# Fitting a minibinder to a macro domain

The surface this binder covers is formed mainly by two helical stretches of a macro domain-containing protein from Chloroflexota. One is rich in charged side chains, while the other is largely nonpolar and aromatic.

Target sequence: MTHVTNMPLDYLSGDPLLTQAHILAFGHNKKGRTETTPLATALLDRYPAALANYARQCRKGRIKSGMLWMWHDAQPILAALVVRDSAVGATRLRNIEAVAMTIARDYLAYDFKSIAIAPLGTTEEWLYIKPVLDHWLADIPIPIIVYENYLPGVAAETS

Starting 64-residue minibinder: MERVEVDGKEVEIVQKLDWYDENGRELDTRSAIVRIDGELYYFSQKYDEKLKKYVKRSLIKIEE

Computed backbone of the complex, before any changes:
Amino acid sequence: MTHVTNMPLDYLSGDPLLTQAHILAFGHNKKGRTETTPLATALLDRYPAALANYARQCRKGRIKSGMLWMWHDAQPILAALVVRDSAVGATRLRNIEAVAMTIARDYLAYDFKSIAIAPLGTTEEWLYIKPVLDHWLADIPIPIIVYENYLPGVAAETS
Amino acid sequence: MERVEVDGKEVEIVQKLDWYDENGRELDTRSAIVRIDGELYYFSQKYDEKLKKYVKRSLIKIEE
Repeated sequence: MTHVTNMPLDYLSGDPLLTQAHILAFGHNKKGRTETTPLATALLDRYPAALANYARQCRKGRIKSGMLWMWHDAQPILAALVVRDSAVGATRLRNIEAVAMTIARDYLAYDFKSIAIAPLGTTEEWLYIKPVLDHWLADIPIPIIVYENYLPGVAAETS
Repeated sequence: MERVEVDGKEVEIVQKLDWYDENGRELDTRSAIVRIDGELYYFSQKYDEKLKKYVKRSLIKIEE
């Protein structure tokens, strides 16, 4: 990409499970342990096969901090973003940066047409996460929608 | 007060974020909040094995 004419990232609130995007990206932990947030519970309820497979890859040692893990047997296609070290650990900015850099570098190779990113951290963590996402992703020439807050059952445009 | 070199200048480290592993060793990618001319930034570096030093990865302004 030699020139970028893209608009700023679209930040909104709503239910990322209702997205019409090509890729649904969500944060997860390196251990593959169940997280207890309402969003994590909703993802597990909706995509149990994907999360079971992810956990198996974690036990095999195949999941590394800051990586993207892709699951193509769902619609939308899922991207687990390995941004936490454990189910109870804080989201790590260095891993947020690593996944954002990977998306910015590799979206053509992944053939991403559009991406919805579910909330990646707590409200307090978001103050630091948002600038990092802006830095790496704002100039990418595919639609990227970023959910600031999880609102179950709410379409994004009504947040 | 702790300081780190950013673009040839020593600047204040406000808070180390991912800097040390659980054994007290510096991470290959380390990060901090730094202050430059009164503004806060997320600063990250990656260790370069050829240069034997940390090289800047990002310097991102934190907006209030």

On the target, the first stretch and its adjoining loop present Arg92, Leu93, Arg94, Glu97 and Met101. The second presents Leu127, Tyr128, Pro131, Val132, His135 and Trp136.

Nothing here is measured in a lab: all structures and effects are computed predictions. Each candidate is made from the template, the best design so far.

## Around the target's arginines and Glu97

Problem: What follows from D18E/I60L, two conservative edits in a binder loop and strand 5?

Solution: The pair is expected to hurt binding badly. In the template, Asp18 forms salt bridges with target Arg92 and Arg94, and Ile60 rests against target Pro131, Val132 and His135. The candidate cannot be placed reliably, suggesting that length or branching matters at one site or both.

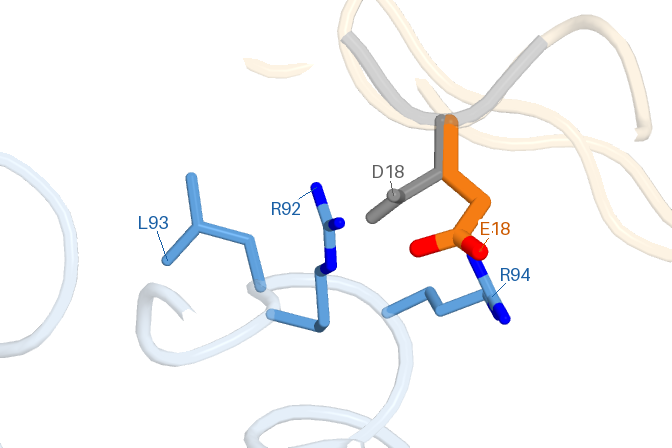
D18E overlaid on the template's pose, with the old side chain gray, the new one orange and target Arg92, Leu93 and Arg94 blue. These views use one predicted model apiece and draw its polar contacts as dashes; the text counts only contacts that most of the models share.

Problem: What about L27H/R57L, which makes a loop more polar and removes a charge from strand 5?

Solution: This is a far better predicted binder, and it becomes the template. Binder Arg57 has a salt bridge to target Glu97 and a hydrogen bond to the backbone of target Arg94. Leucine gives up both but still lies against target Glu97 and Met101, while binder His27 meets Arg94 more fully than Leu27 does. Compact packing may suit position 57, though either edit could be responsible.

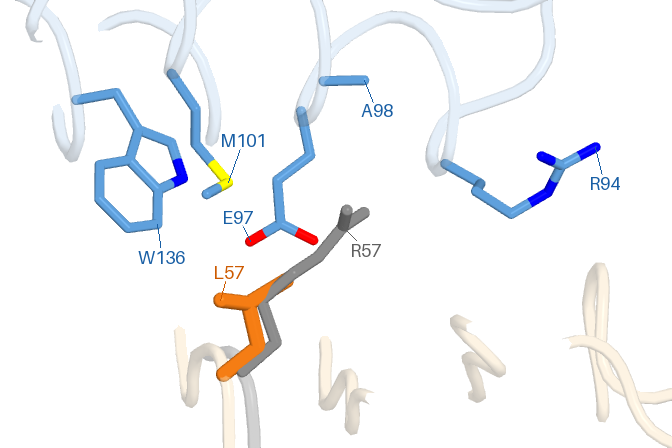
R57L beside target Arg94, Glu97 and Met101.

Problem: How does Y42R/K61L, in strands 4 and 5, fare?

Solution: It is predicted to impair binding severely, and no dependable pose emerges. Binder Tyr42 contacts target Leu93, Glu97 and Val132 and hydrogen-bonds to Glu97, whereas binder Lys61 only grazes target Pro131. A charge in the ring's partly nonpolar site is the likelier cause.

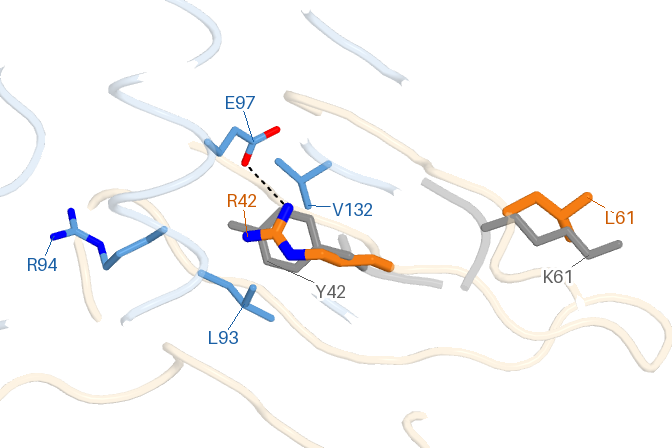
Y42R/K61L, with target Leu93, Glu97 and Val132.

Problem: What if position 42 takes a leucine, in H27K/Y42L?

Solution: Expect a much weaker binder, with no settled placement. Leucine may fill the ring's space poorly, and lysine may be repelled by target Arg94, on which the template's His27 leans.

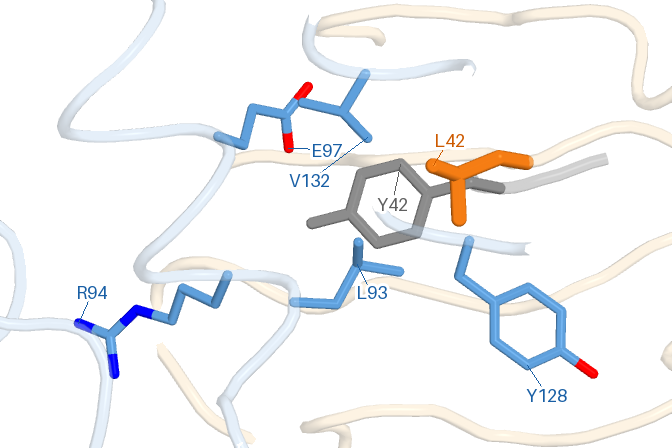
Y42L near target Leu93, Glu97 and Val132.

Problem: What does R35E/L57F/S58T do, reversing a charge in strand 3 and adding bulk to strand 5?

Solution: It gives a far poorer predicted binder. Binder Phe57 keeps target Met101 but loses Glu97, and binder Ser44 loses its hydrogen bond to that glutamate. Binder Thr58 retains serine's bond to Glu97 and adds contact with target Trp136, while position 35 has no lasting contact either way. The ring may disturb the fit around Glu97.

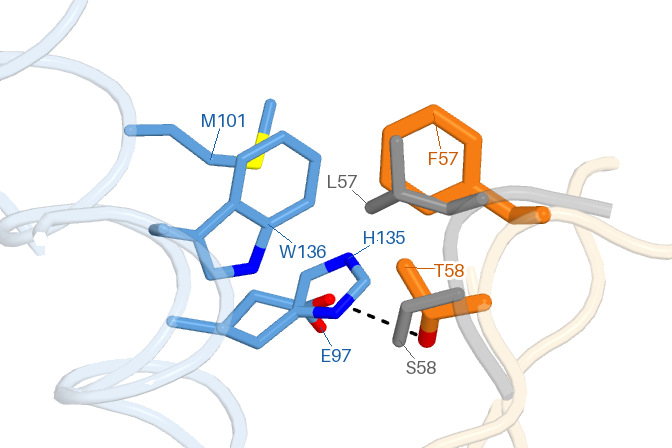
L57F/S58T with target Glu97, Met101 and Trp136.

Problem: How about T29I/K61E, in strands 3 and 5?

Solution: These edits are expected to hurt greatly. Binder Thr29 sits against target Arg94, which isoleucine only brushes, and position 61 loses its faint contact with target Pro131. Such small changes hardly explain so large a drop.

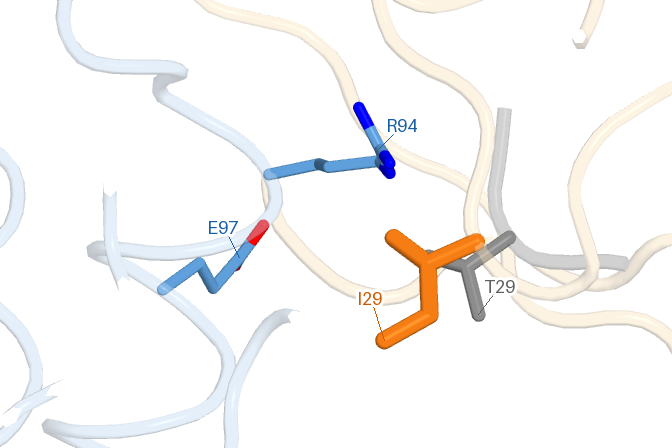
T29I beside target Arg94 and Glu97.

## The binder's sheet across both helices

Problem: What happens when I33M/I60M puts methionines in strands 3 and 5?

Solution: The candidate is expected to be a much weaker binder. Position 33 still meets target Tyr128, but position 60 lets go of target Pro131 while keeping Val132 and His135. Branched isoleucine may fit this patch better than a flexible chain.

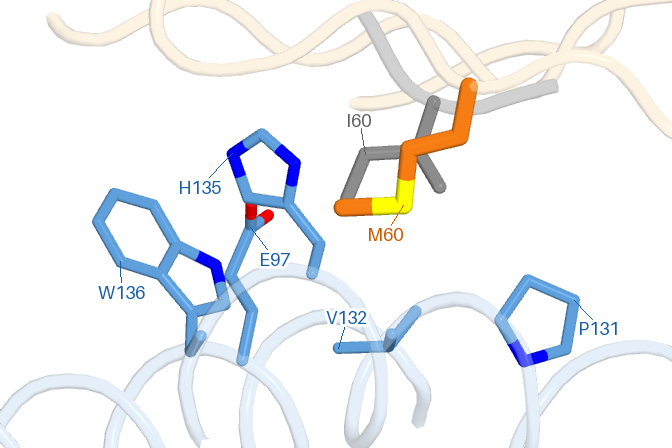
I60M with target Pro131, Val132 and His135.

Problem: And I33V/L57F, which shrinks one side chain and enlarges another?

Solution: Predicted binding is sharply impaired. Binder Val33 stays on target Tyr128. As before, binder Phe57 loses contact with target Glu97 and binder Ser44 loses its hydrogen bond. The repetition points toward phenylalanine without isolating it.

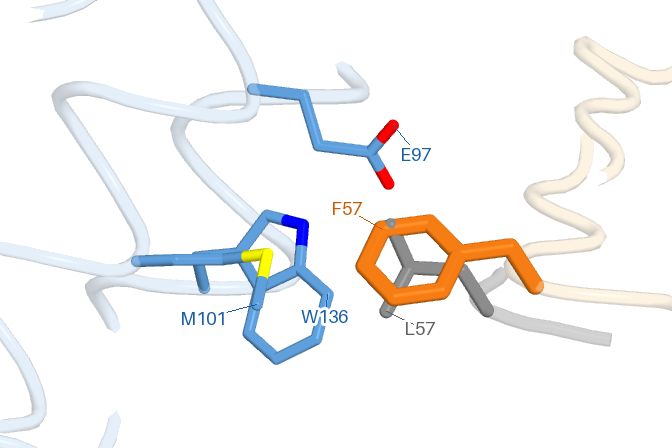
L57F near target Glu97, Met101 and Trp136.

Problem: Where does S44G/I60E, in strands 4 and 5, lead?

Solution: It leads to a far poorer predicted binder, whose pose is uncertain. Glycine lacks the hydroxyl that bonds to target Glu97, and glutamate would bring a charge to nonpolar target Pro131 and Val132. Either could be costly.

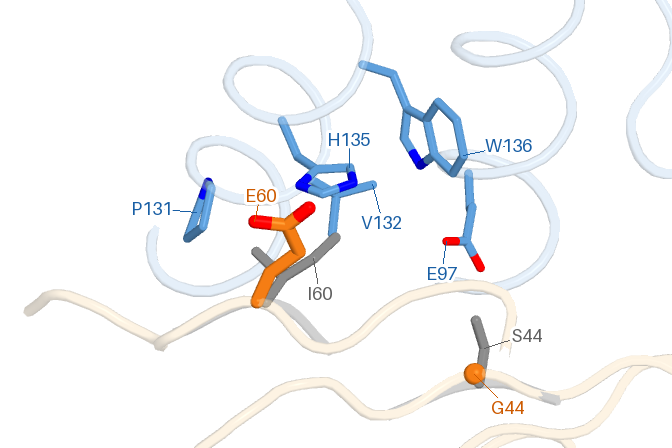
S44G/I60E overlaid on the template's pose, with target Glu97, Pro131 and Val132.

Problem: What comes of the polar side chains in Y42K/I60H?

Solution: They are predicted to impair binding heavily, and the candidate finds no convincing position. Both original residues cover target Val132, so the loss of nonpolar packing is a plausible reason.

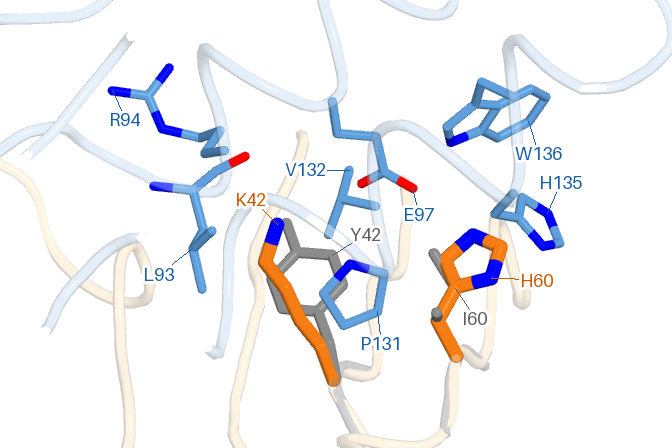
Y42K/I60H overlaid on the template's pose, with target Leu93, Val132 and His135.

Problem: How does the interface respond to D18Q/I33F/S44Y, which removes a charge and adds two rings?

Solution: A much weaker binder is expected, and its pose shifts. Binder Gln18 lacks the arginine salt bridges, Phe33 reaches target Leu93 as well as Tyr128, and Tyr44 trades the bond to target Glu97 for contact with Trp136. New contacts form elsewhere, but binder Leu57 leaves target Glu97 and Met101, and binder Tyr42 leaves Leu93. The added bulk may displace the sheet.

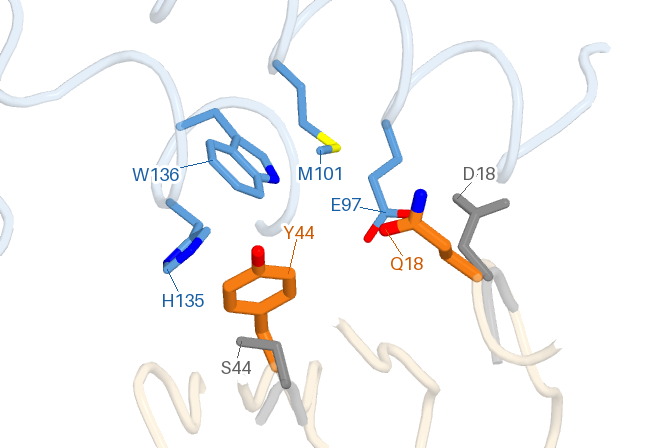
D18Q/S44Y with the old binder overlaid on the new pose, near target Glu97, Met101 and Trp136.

Problem: What is the effect of D18Y/I60S/E63M?

Solution: It is expected to hurt considerably, leaving no trustworthy pose. Tyrosine cannot form aspartate's salt bridges, and serine offers little of isoleucine's nonpolar surface. Binder Glu63, in a loop, only skims target Leu127 and probably matters less.

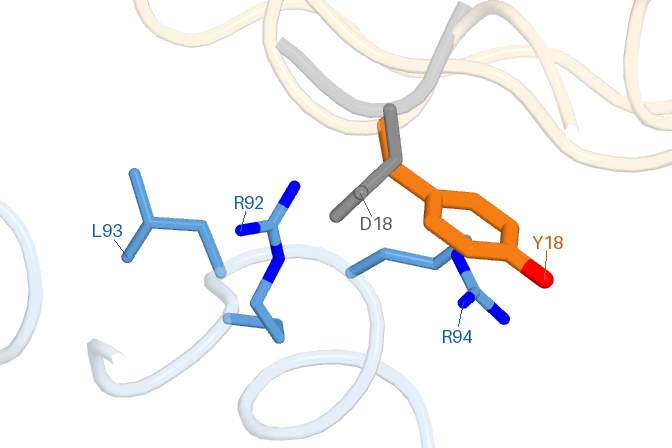
D18Y overlaid on the template's pose beside target Arg92 and Arg94.

Problem: What if positions 18 and 60 change as D18I/I60Y?

Solution: This is a far poorer predicted binder, again without a reliable placement. The charge facing the target's arginines disappears, and tyrosine may be too large for the site on target Pro131, Val132 and His135.

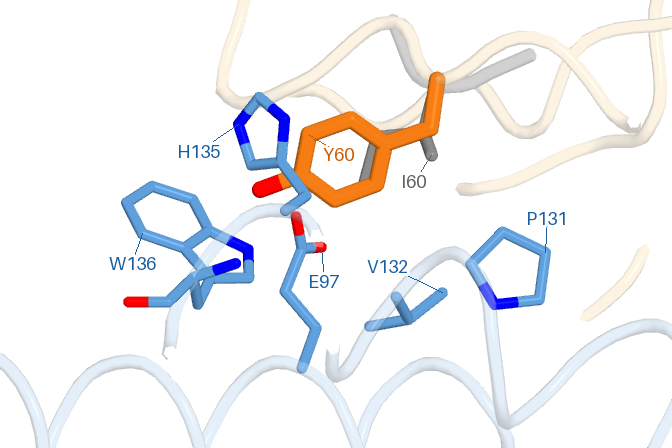
I60Y overlaid on the template's pose beside target Pro131, Val132 and His135.

## Strand 4 and its surroundings

Problem: How does L17P/H27L/Y42F fare, with two loop edits and one hydroxyl removed?

Solution: It is predicted to improve binding greatly and becomes the template. Binder Phe42 gives up the hydrogen bond to target Glu97 but still nestles against Leu93, Glu97 and Val132, so the ring seems to matter more than the hydroxyl. Binder Leu27, now restored, stays on target Arg94, and position 17 loses its light touch on target Arg92 and Leu93. Elsewhere, binder Glu22 gains a salt bridge with target Lys31, and binder Ile62 reaches target Leu127. No single edit can take the credit.

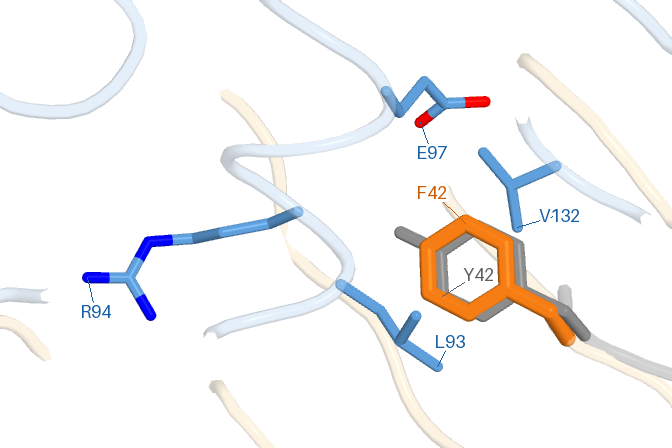
Y42F among target Leu93, Glu97 and Val132.

Problem: What about L40I/L57M/I60M, all nonpolar exchanges in strands 4 and 5?

Solution: The result is a poorer predicted binder. Position 40 loses a marginal contact with target Tyr128, and binder Met57 keeps leucine's partners. Binder Met60 gains target Trp136 but again loses Pro131, which may be the more useful contact.

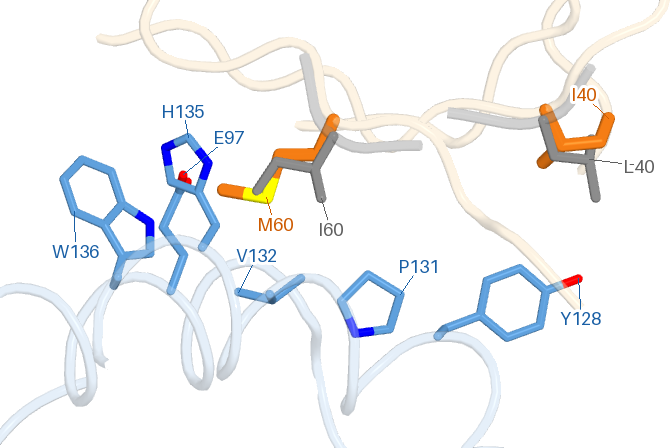
L40I/I60M with target Tyr128, Pro131 and Trp136.

Problem: What does S31Y/I33L do on strand 3?

Solution: It is expected to hurt binding. Binder Ser31 scarcely reaches target Arg94, whereas tyrosine lies against both Leu93 and Arg94, and binder Leu33 keeps target Tyr128. The contacts do not explain the decline.

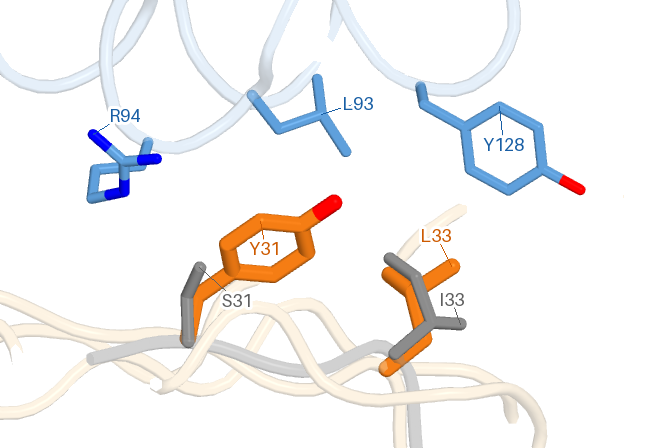
S31Y/I33L near target Leu93, Arg94 and Tyr128.

Problem: What happens with two amides, D18Q/F42N?

Solution: The candidate is expected to bind far more weakly. At position 18, the salt bridge to target Arg94 becomes a hydrogen bond. Binder Asn42 keeps only target Leu93, and binder Leu57 slips off target Glu97. Lost charge pairing and lost packing may both contribute.

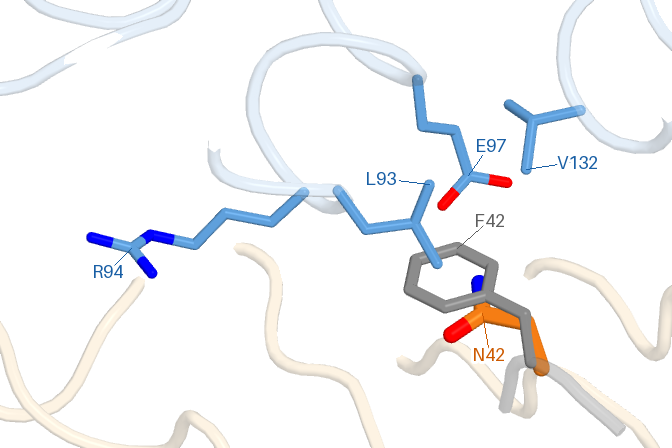
F42N with target Leu93, Glu97 and Val132.

## The whole interface

The best design is the template produced by L17P/H27L/Y42F. It differs from the start by L17P/Y42F/R57L and is a far better predicted binder, with a confidently modelled interface.

Final sequence: MERVEVDGKEVEIVQKPDWYDENGRELDTRSAIVRIDGELYFFSQKYDEKLKKYVKLSLIKIEE

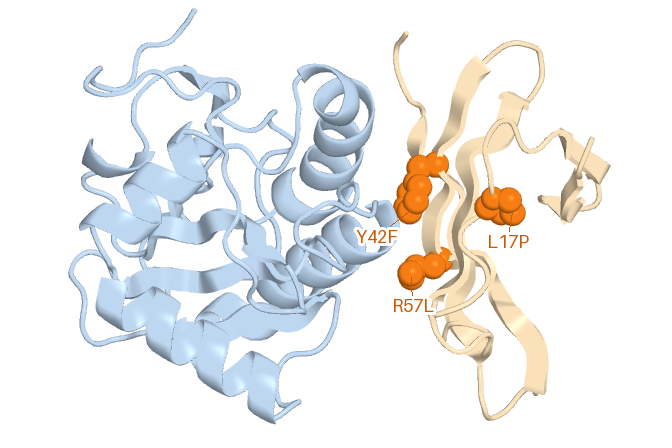
The final complex, with the target pale blue, the binder pale orange and the side chains changed by L17P/Y42F/R57L as orange spheres.

Because edits always come in groups, the preferences at single positions are inferences. The predictions favor a nonpolar center on the binder: an aromatic ring at 42 over target Leu93 and Val132, leucine at 57 against target Glu97 and Met101, and isoleucine at 60 on target Pro131, Val132 and His135. Binder Ile33 and Ile62 extend that cover to target Tyr128.

Around this center, they favor small hydrogen-bonding side chains, binder Ser44 and Ser58, for target Glu97. Acidic loop residues meet the positive charges, with binder Asp18 at target Arg94 and binder Glu22 at target Lys30 and Lys31.

They disfavor designs that replace Asp18, remove the ring at 42, put phenylalanine at 57 or exchange Ile60, even for a residue as similar as leucine or methionine.